# Shaping a minibinder for shikimate kinase

The target is shikimate kinase from Eubacteriales, an enzyme that phosphorylates shikimate on the way to aromatic amino acids. Its site combines helices and loops, with hydrophobic side chains among many charged ones.

Target sequence: MKNIVLVGFMGSGKSSIGHRLARKLGYQFVDTDYAIEEVTGLTVEQIFAKHGIKRFRGEEVLLVSKLADKEGVVIATGGGLVLNSQNVEKLQQNGIFICLQASPETICKRVKNKRTRPLLARGNLKEKVIKLLQERKDAYDMADLTISTDHLEPDDIVKIIYKFLLERGVIHGNHSG

Starting binder, 68 residues: MSKLKKIAIKIVKNFLKENPDLSEEERKNLLEVLEKFVEEDEDEDEDISYFFFYLIKDIMINLDVKNV

In silico complex, binder last:
């Protein structure tokens, strides 16, 4: 059983889609940021505040080494994890990479869509998101499938992924092995 | 000032101290996002606060990776 590695920018829905996909496949689900919090006993905020970014990236490397030896896991990666090519190489040994893309407008809407003002009205926030997305435009080129999520419901995205995995022979319906 | 804003200020200060060779433009971009987060006079909307925090986190990771 291969692992399913979800990549993409913050706000692209990796954790939400990953949890739904794992449930549909009967796979384990791991969000790498939360897994690091479990291992360290610290929140992401606390790791950065107390130990700095280098410690956090070191914890990502250790977690990837453990996940690379597993199978049947849906992995929602933290935003910077795949920027380290060694992490990508290890996960590629037994993993299928799926990139979830979202426009800056969609990313800003997904944070809060109820009674809050659109993030687009908050000065240059949209432009900072655009700039960061541009700086990462090639970061997800390893993906075996890329899905633009802008106009899709979560269940539609999960169906697209499921169909792709069947067509690739990664999964075989509800066959237990 | 919210707890998350205080943490963000501390994190960015420590990051800048640990990365003295960032360009002036890189410093300015990070500080501008932090300043907008801190000066946001929005109510206690937790979702917006976490969006700013994770945006700052992603900017710092991007800068750390590119400083080879």
């Amino acid at each position: 059983m291969k692992n399913i590695v979800l990549v993409g920018f913050m706000g692209s829905g990796k954790s939400s889609i990953g949890h739904r996909l794992a449930r549909k496949l009967g796979y384990q689900f791991v969000d790498t940021d939360y897994a690091i919090e479990e291992v360290t006993g610290l929140t992401v905020e606390q790791i950065f505040a107390k130990h700095g970014i280098k410690r956090f990236r070191g914890e990502e490397v250790l977690l990837v080494s453990k996940l690379a030896d597993k199978e049947g896991v849906v992995i929602a990666t933290g935003g910077g994890l795949v920027l380290n090519s060694q992490n990508v190489e290890k996960l590629q040994q037994n993993g299928i990479f799926i990139c979830l893309q979202a426009s800056p407008e969609t990313i800003c809407k997904r944070v809060k869509n109820k009674r809050t003002r659109p993030l687009l009205a908050r000065g240059n926030l949209k432009e900072k998101v655009i700039k960061l997305l541009q700086e990462r435009k090639d970061a997800y080129d390893m993906a075996d499938l890329t899905i633009s999520t802008d106009h899709l419901e979560p269940d539609d995205i999960v169906k697209i992924i499921y169909k792709f995995l069947l067509e690739r022979g990664v999964i075989h319906g509800n066959h237990s092995g | 000032m919210s707890k998350l804003k205080k943490i963000a200020i501390k994190i960015v200060k420590n990051f800048l101290k640990e990365n003295p060779d960032l360009s002036e433009e890189e410093r300015k971009n990070l500080l501008e996002v932090l300043e907008k987060f801190v000066e946001e006079d929005e109510d206690e909307d937790e979702d917006i606060s976490y969006f700013f925090f994770y945006l700052i986190k992603d900017i710092m990771i991007n800068l750390d990776v590119k400083n080879v």

Every structure and outcome here is a computed prediction, with no binding measurements behind it. Each round changes the template, meaning the best design so far.

## Round 1: N to E at position 62

Binder N62, in helix 3, touches the target's L132 and hydrogen-bonds to its E135 and R136. What does a negative charge do here?

Result: The modelled interaction is about as strong, and the template stays. E62 meets target L83 and forms a salt bridge with R136, perhaps just offsetting the lost contacts.

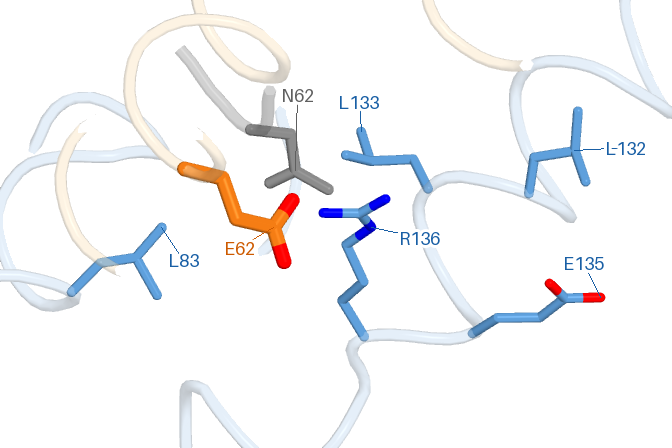
N62E near target L83, L132, E135 and R136, with the old side chain gray, the new one orange and target residues blue. Here and below, any dashes link polar atoms that lie close in one sampled model; only those that persist from model to model count as bonds in the text.

## Round 2: I to M at position 59

Binder I59, in helix 3, rests against target L132. How does an unbranched side chain compare?

Result: The modelled interface improves, and M59 enters the template. It only grazes L132, but binder D58 and K66 gain salt bridges to target R136 and E135, so the benefit may be indirect.

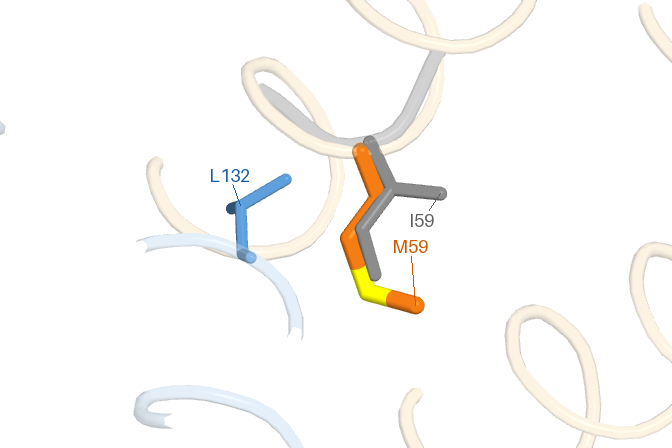
I59M beside target L132.

## Round 3: E to S at position 40, F to M at 53, K to E at 66

The binder's loop residue E40 has no steady partner. In helix 3, F53 lies against target E45, and K66 pairs with target E135. What follows from changing all three?

Result: The modelled interaction gets much weaker, with no reliable placement of the binder, so the template stands. Losing the ring or putting an acid near E135 could be responsible, but the effects cannot be separated.

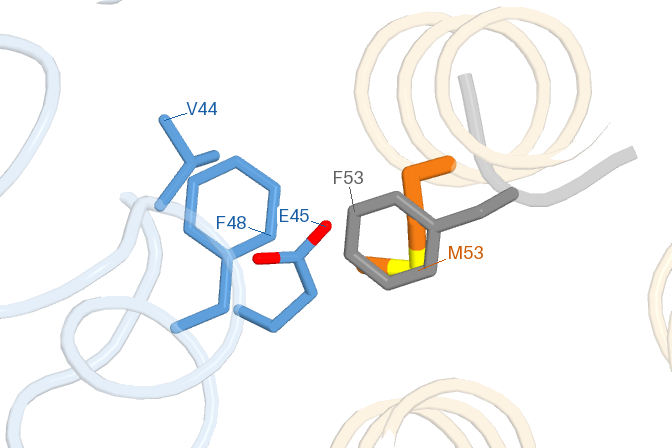
F53M near target V44, E45 and F48.

## Round 4: N to F at position 62

Binder N62 still touches target L132 and hydrogen-bonds to E135. Does an aromatic ring suit this spot?

Result: Predicted binding holds level, and N62 stays. F62 lies against target L83 and R136, while binder N29 and K66 lose polar links to the target. Added packing may balance those losses.

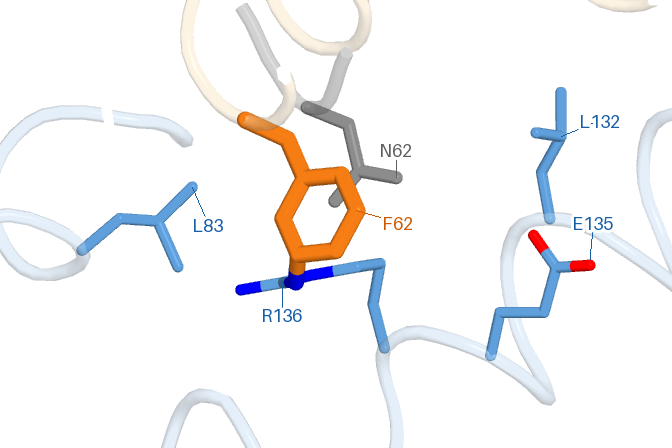
N62F among target L83, L132, E135 and R136.

## Round 5: E to L at position 40, F to M at 51, I to L at 61

Binder E40 lacks a steady contact. In helix 3, F51 nestles among target M10, I107, V111 and L125, and I61 touches target I53. How do three hydrophobic replacements fare?

Result: The modelled interface deteriorates sharply, leaving no dependable pose, and none is kept. Methionine may fill the F51 pocket poorly, though the other changes could also contribute.

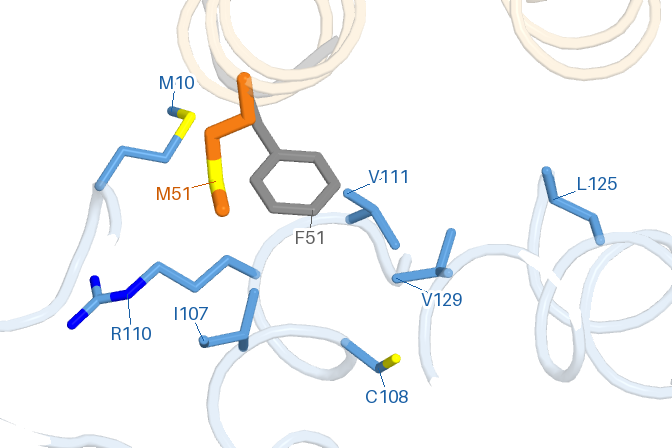
F51M amid target M10, I107, V111 and L125.

## Round 6: D to Y at position 64

Binder D64, in helix 3, touches target I53 and forms a salt bridge with target K54. What happens when a ring replaces the charge?

Result: This design is expected to be a stronger binder and becomes the template, despite losing binder K66's bridge to E135. Y64 spreads across target I53, K54 and R57. Lysine and arginine have long hydrocarbon stems, which probably give the ring a good surface.

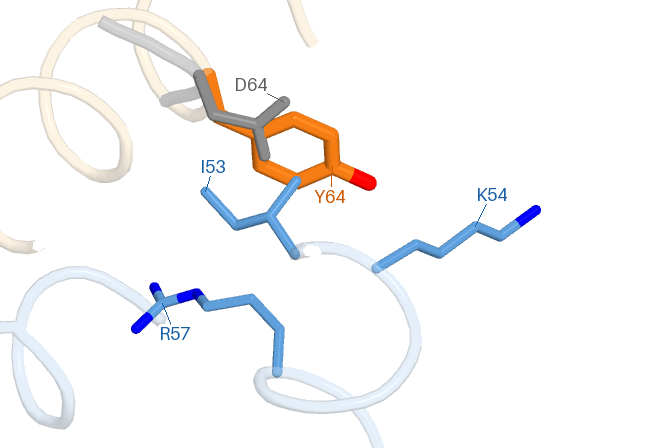
D64Y with target I53, K54 and R57.

## Round 7: K to L at position 36, F to Y at 52, N to T at 62

Binder K36, in helix 2, skims target R122, and F52, in helix 3, leans on target L125. N62 touches target L132 and R136 and hydrogen-bonds to E135 and R136. What does this combination do?

Result: The modelled interaction gets stronger, and all three are carried forward. L36 meets target N124 and L125, Y52 retains L125, and T62 keeps the L132 contact and R136 hydrogen bond. Swapping a positive charge near arginine for hydrophobic packing could help, but no single change can be credited.

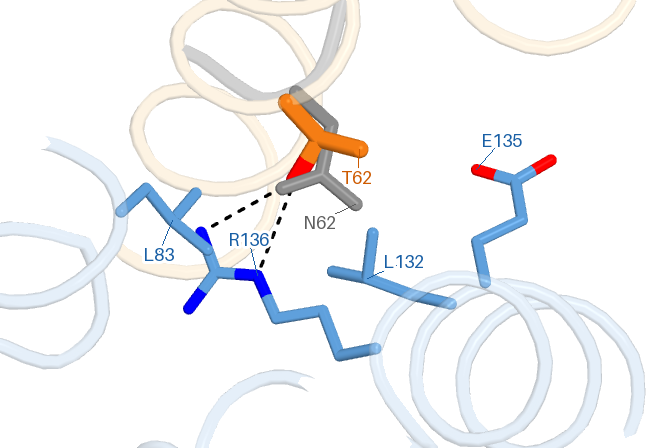
N62T near target L83, L132, E135 and R136.

## Round 8: N to D at position 29

Binder N29, in helix 2, hydrogen-bonds to target K128 and touches K131. How does an acid fare between two lysines?

Result: The modelled interface is about as good, so N29 remains. D29 forms salt bridges with both, but water competes for exposed charges, which may limit their value.

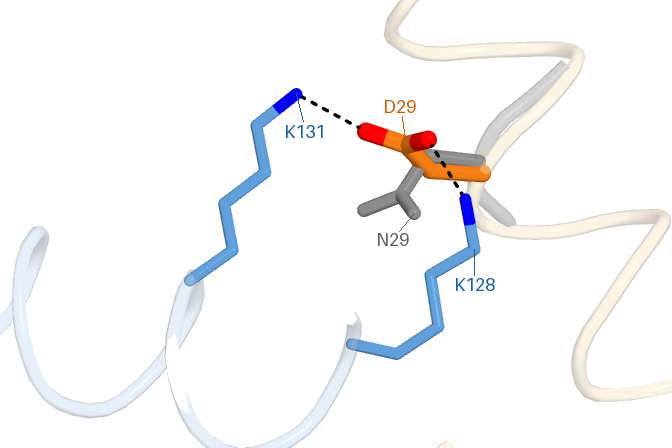
D at position 29 in place of N, beside target K128 and K131.

## Round 9: E to D at position 42

The binder's loop residue E42 has no steady target contact in this template. Does a shorter acid matter?

Result: Predicted strength hardly moves, and the template is unchanged. D42 only brushes target N113 and R115, probably too lightly to count.

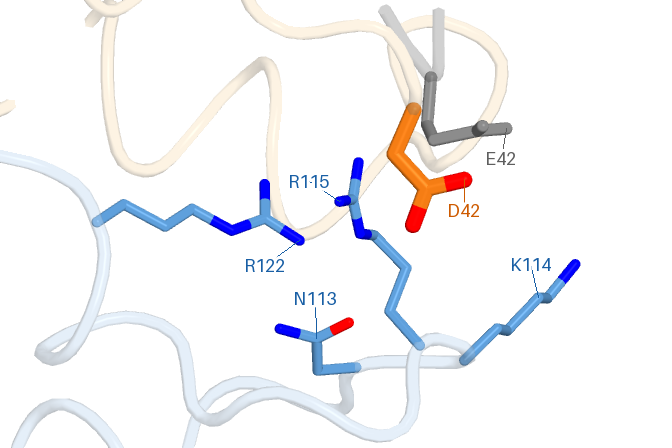
E42D near target N113, K114, R115 and R122.

## Round 10: E to K at position 25

Binder E25, in helix 2, forms a salt bridge with target K131. What does reversing its charge do?

Result: The modelled interaction stays much the same, and E25 is retained. K25 sits close to the like-charged K131, but flexible side chains in water may easily accommodate this.

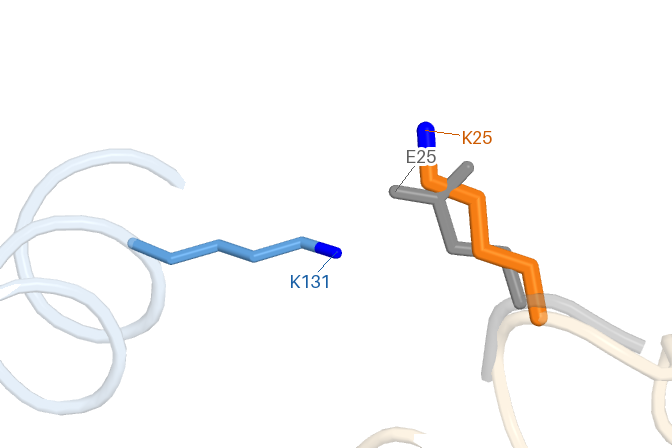
E25K beside target K131.

## Round 11: I to Y at position 7, F to D at 53, K to V at 57

Binder I7, in helix 1, and F53 both touch target E45. Binder K57, in helix 3, pairs with target D33 and lies along target V44, F48 and F56. How does the interface respond?

Result: The design is expected to be a far weaker binder, with no trustworthy pose, and is dropped. Valine cannot replace that salt bridge, and aspartate may repel E45, but neither explanation is tested alone.

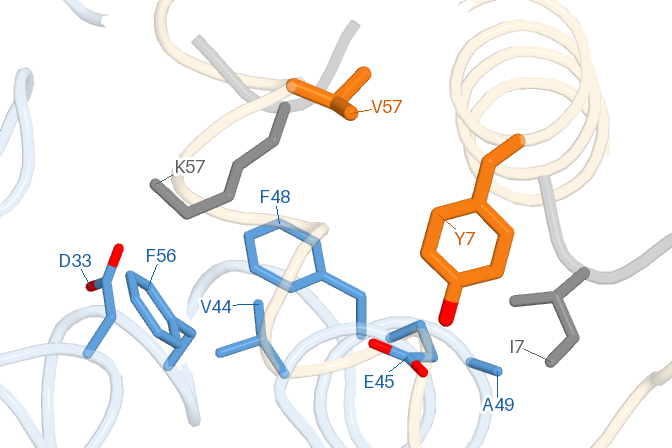
K57V and I7Y laid onto the earlier design's pose, near target D33, V44, E45, F48, A49 and F56.

## Round 12: D to R at position 47, Y to F at 50, M to R at 59

In helix 3, binder D47 grazes target V111 and K112, Y50 touches and hydrogen-bonds to target E45, and M59 contacts target L132. What comes of adding two arginines and removing a hydroxyl?

Result: The modelled interface deteriorates greatly, and the template stands. R47 and F50 make only glancing contacts, while R59 keeps L132 and pairs with E135. The binder shifts, and its N29 and D58 lose hydrogen bonds to target K128 and R136. Extra positive charge may suit this basic site poorly, though no cause is isolated.

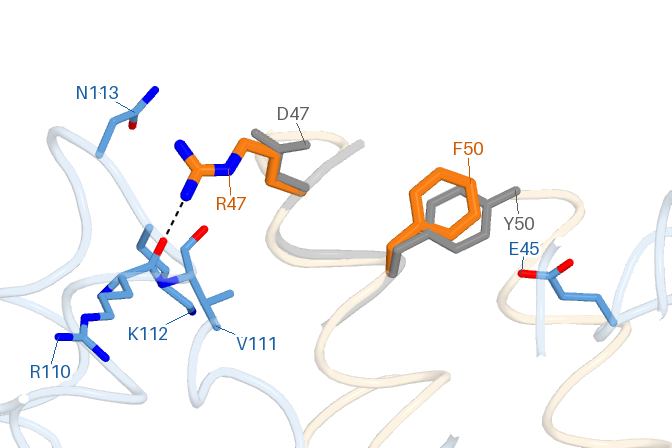
D47R and Y50F near target E45, R110, V111, K112 and N113.

## Round 13: L to Q at position 4, E to M at 42, Y to L at 50

Binder L4, in helix 1, and Y50 both touch target E45, with Y50 adding a hydrogen bond. E42 has no steady partner. What do these replacements do together?

Result: Expected binding is about equal, and none is adopted. Q4 loses steady contact, L50 only skims E45, and M42 meets target R115. The Y50 hydrogen bond seems dispensable here, unless another change compensates.

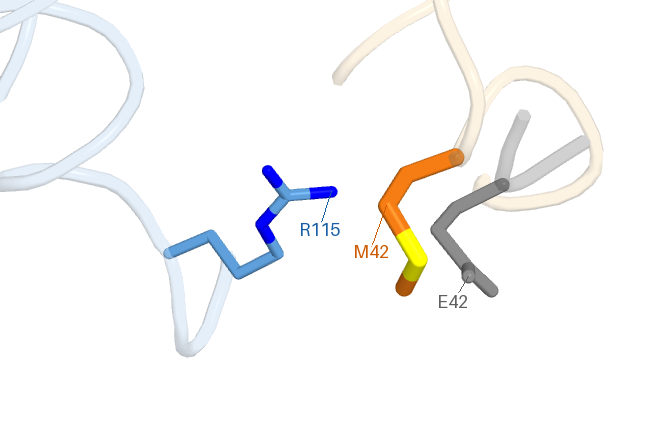
E42M beside target R115.

## Round 14: Y to V at position 52

Binder Y52 leans on target L125. How does a small branched side chain compare?

Result: The modelled interaction gets weaker, so Y52 stays. V52 hardly reaches L125, and a new contact between binder I48 and target T116 does not make up the difference. Both phenylalanine and tyrosine make that reach, suggesting that size matters.

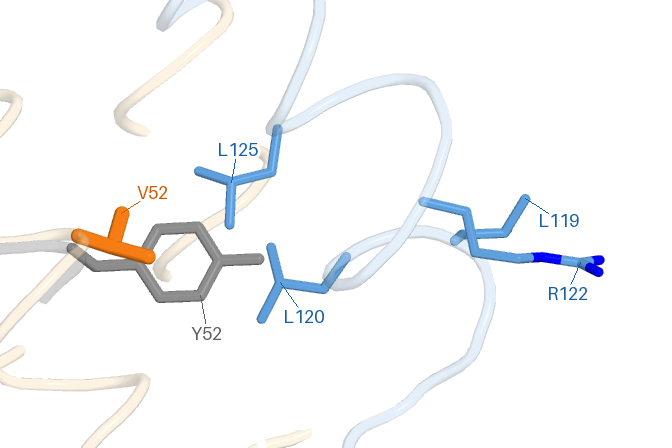
Y52V near target L119, L120, R122 and L125.

## Round 15: E to S at position 40

Binder E40 now forms a salt bridge with target R122. What does serine do on its own?

Result: The modelled interface is essentially no better or worse, and E40 remains. S40 only brushes R122, so the bridge appears to add little. Although the template differs, this points toward the changes at 53 or 66 as the trouble in round 3.

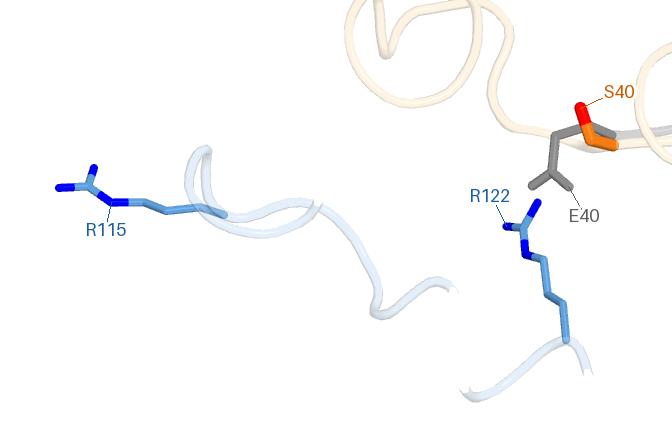
E40S near target R115 and R122.

## Round 16: L to E at position 55

Binder L55, in helix 3, sits against target M10 and V129. What effect does an acid have here?

Result: Predicted binding becomes far weaker, the binder finds no convincing pose, and L55 stays. A charge among hydrophobic neighbours would probably shed its water without gaining a partner.

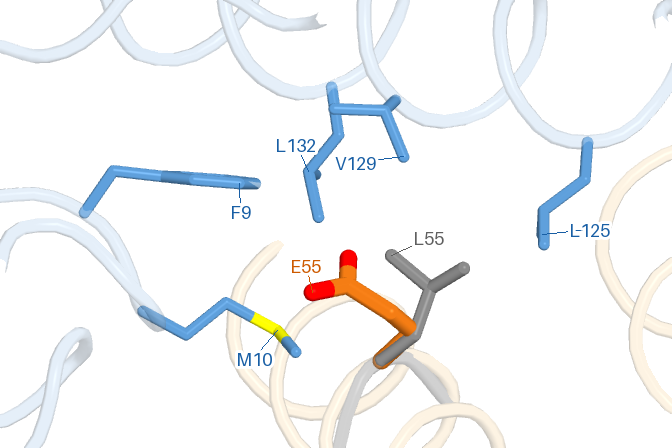
L55E laid onto the earlier design's pose, among target F9, M10, L125, V129 and L132.

## Round 17: D to E at position 47

Binder D47 lightly touches target V111 and K112. Does a longer acid make a difference?

Result: The modelled interaction is practically unchanged, as is the template. E47 keeps the same charge and the same faint contacts, which likely explains it.

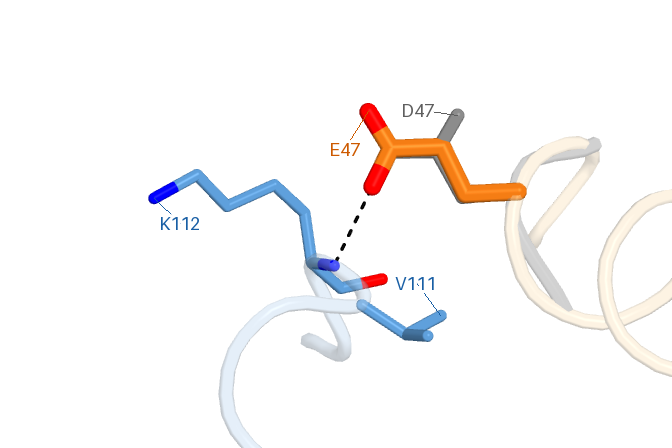
D47E beside target V111 and K112.

## Round 18: A to T at position 8

Binder A8, in helix 1, has no steady target contact. What does threonine do there?

Result: The modelled interface improves, and T8 is kept. It makes no steady contact either, but binder I7 gains target Q46 and A49, and I11 gains E45, while F51 loses target I107. Helix 1 may settle differently, though the contacts do not show why.

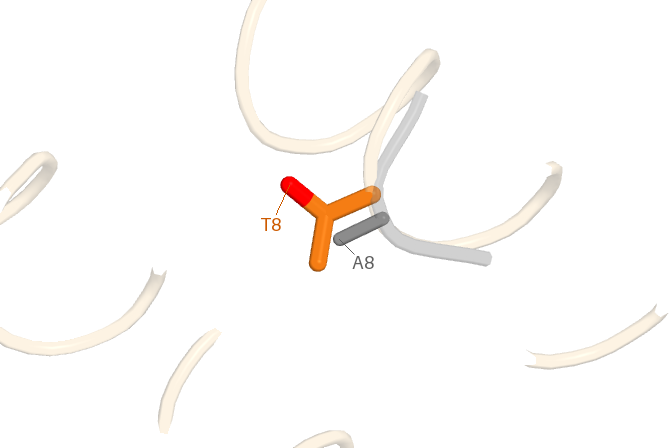
A8T, with no target residue close enough to be drawn.

## What this target wants from a binder

The best design comes from round 18 and is expected to be a much stronger binder than the start, with a confidently predicted interface. It carries T8, L36, Y52, M59, T62 and Y64.

Final sequence: MSKLKKITIKIVKNFLKENPDLSEEERKNLLEVLELFVEEDEDEDEDISYFYFYLIKDMMITLYVKNV

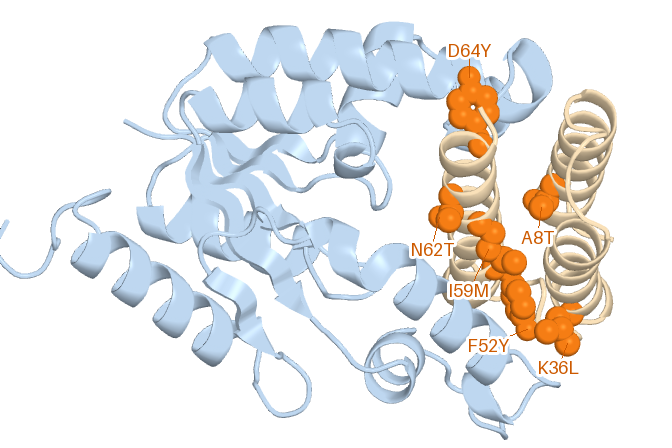
The whole final complex, with the target pale blue, the binder pale orange and side chains that differ from the start as orange spheres.

The predictions favor a largely hydrophobic helix 3 as the core of the interface. Single changes support leucine at binder position 55 against target M10 and V129, a large aromatic at 52 against L125, methionine at 59 near L132, and tyrosine at 64 across target I53, K54 and R57.

Binder F51, F53, K57 and I61 also look worth preserving, though they were changed only in groups. The three hydrophobic residues cover target patches around M10, V44 and F48, while K57 supplies both packing and a salt bridge to D33. Binder D58 holds target R136, helix 1 adds packing around E45 and A49, helped indirectly by T8, and L36 joins the cover over L125.

Position 62 accepts varied side chains, and individual changes at 25, 29, 40, 42 and 47 matter little, even where they make or break salt bridges. The predictions argue against an acid at 55 and a small side chain at 52, and, less specifically, against changing several core contacts at once.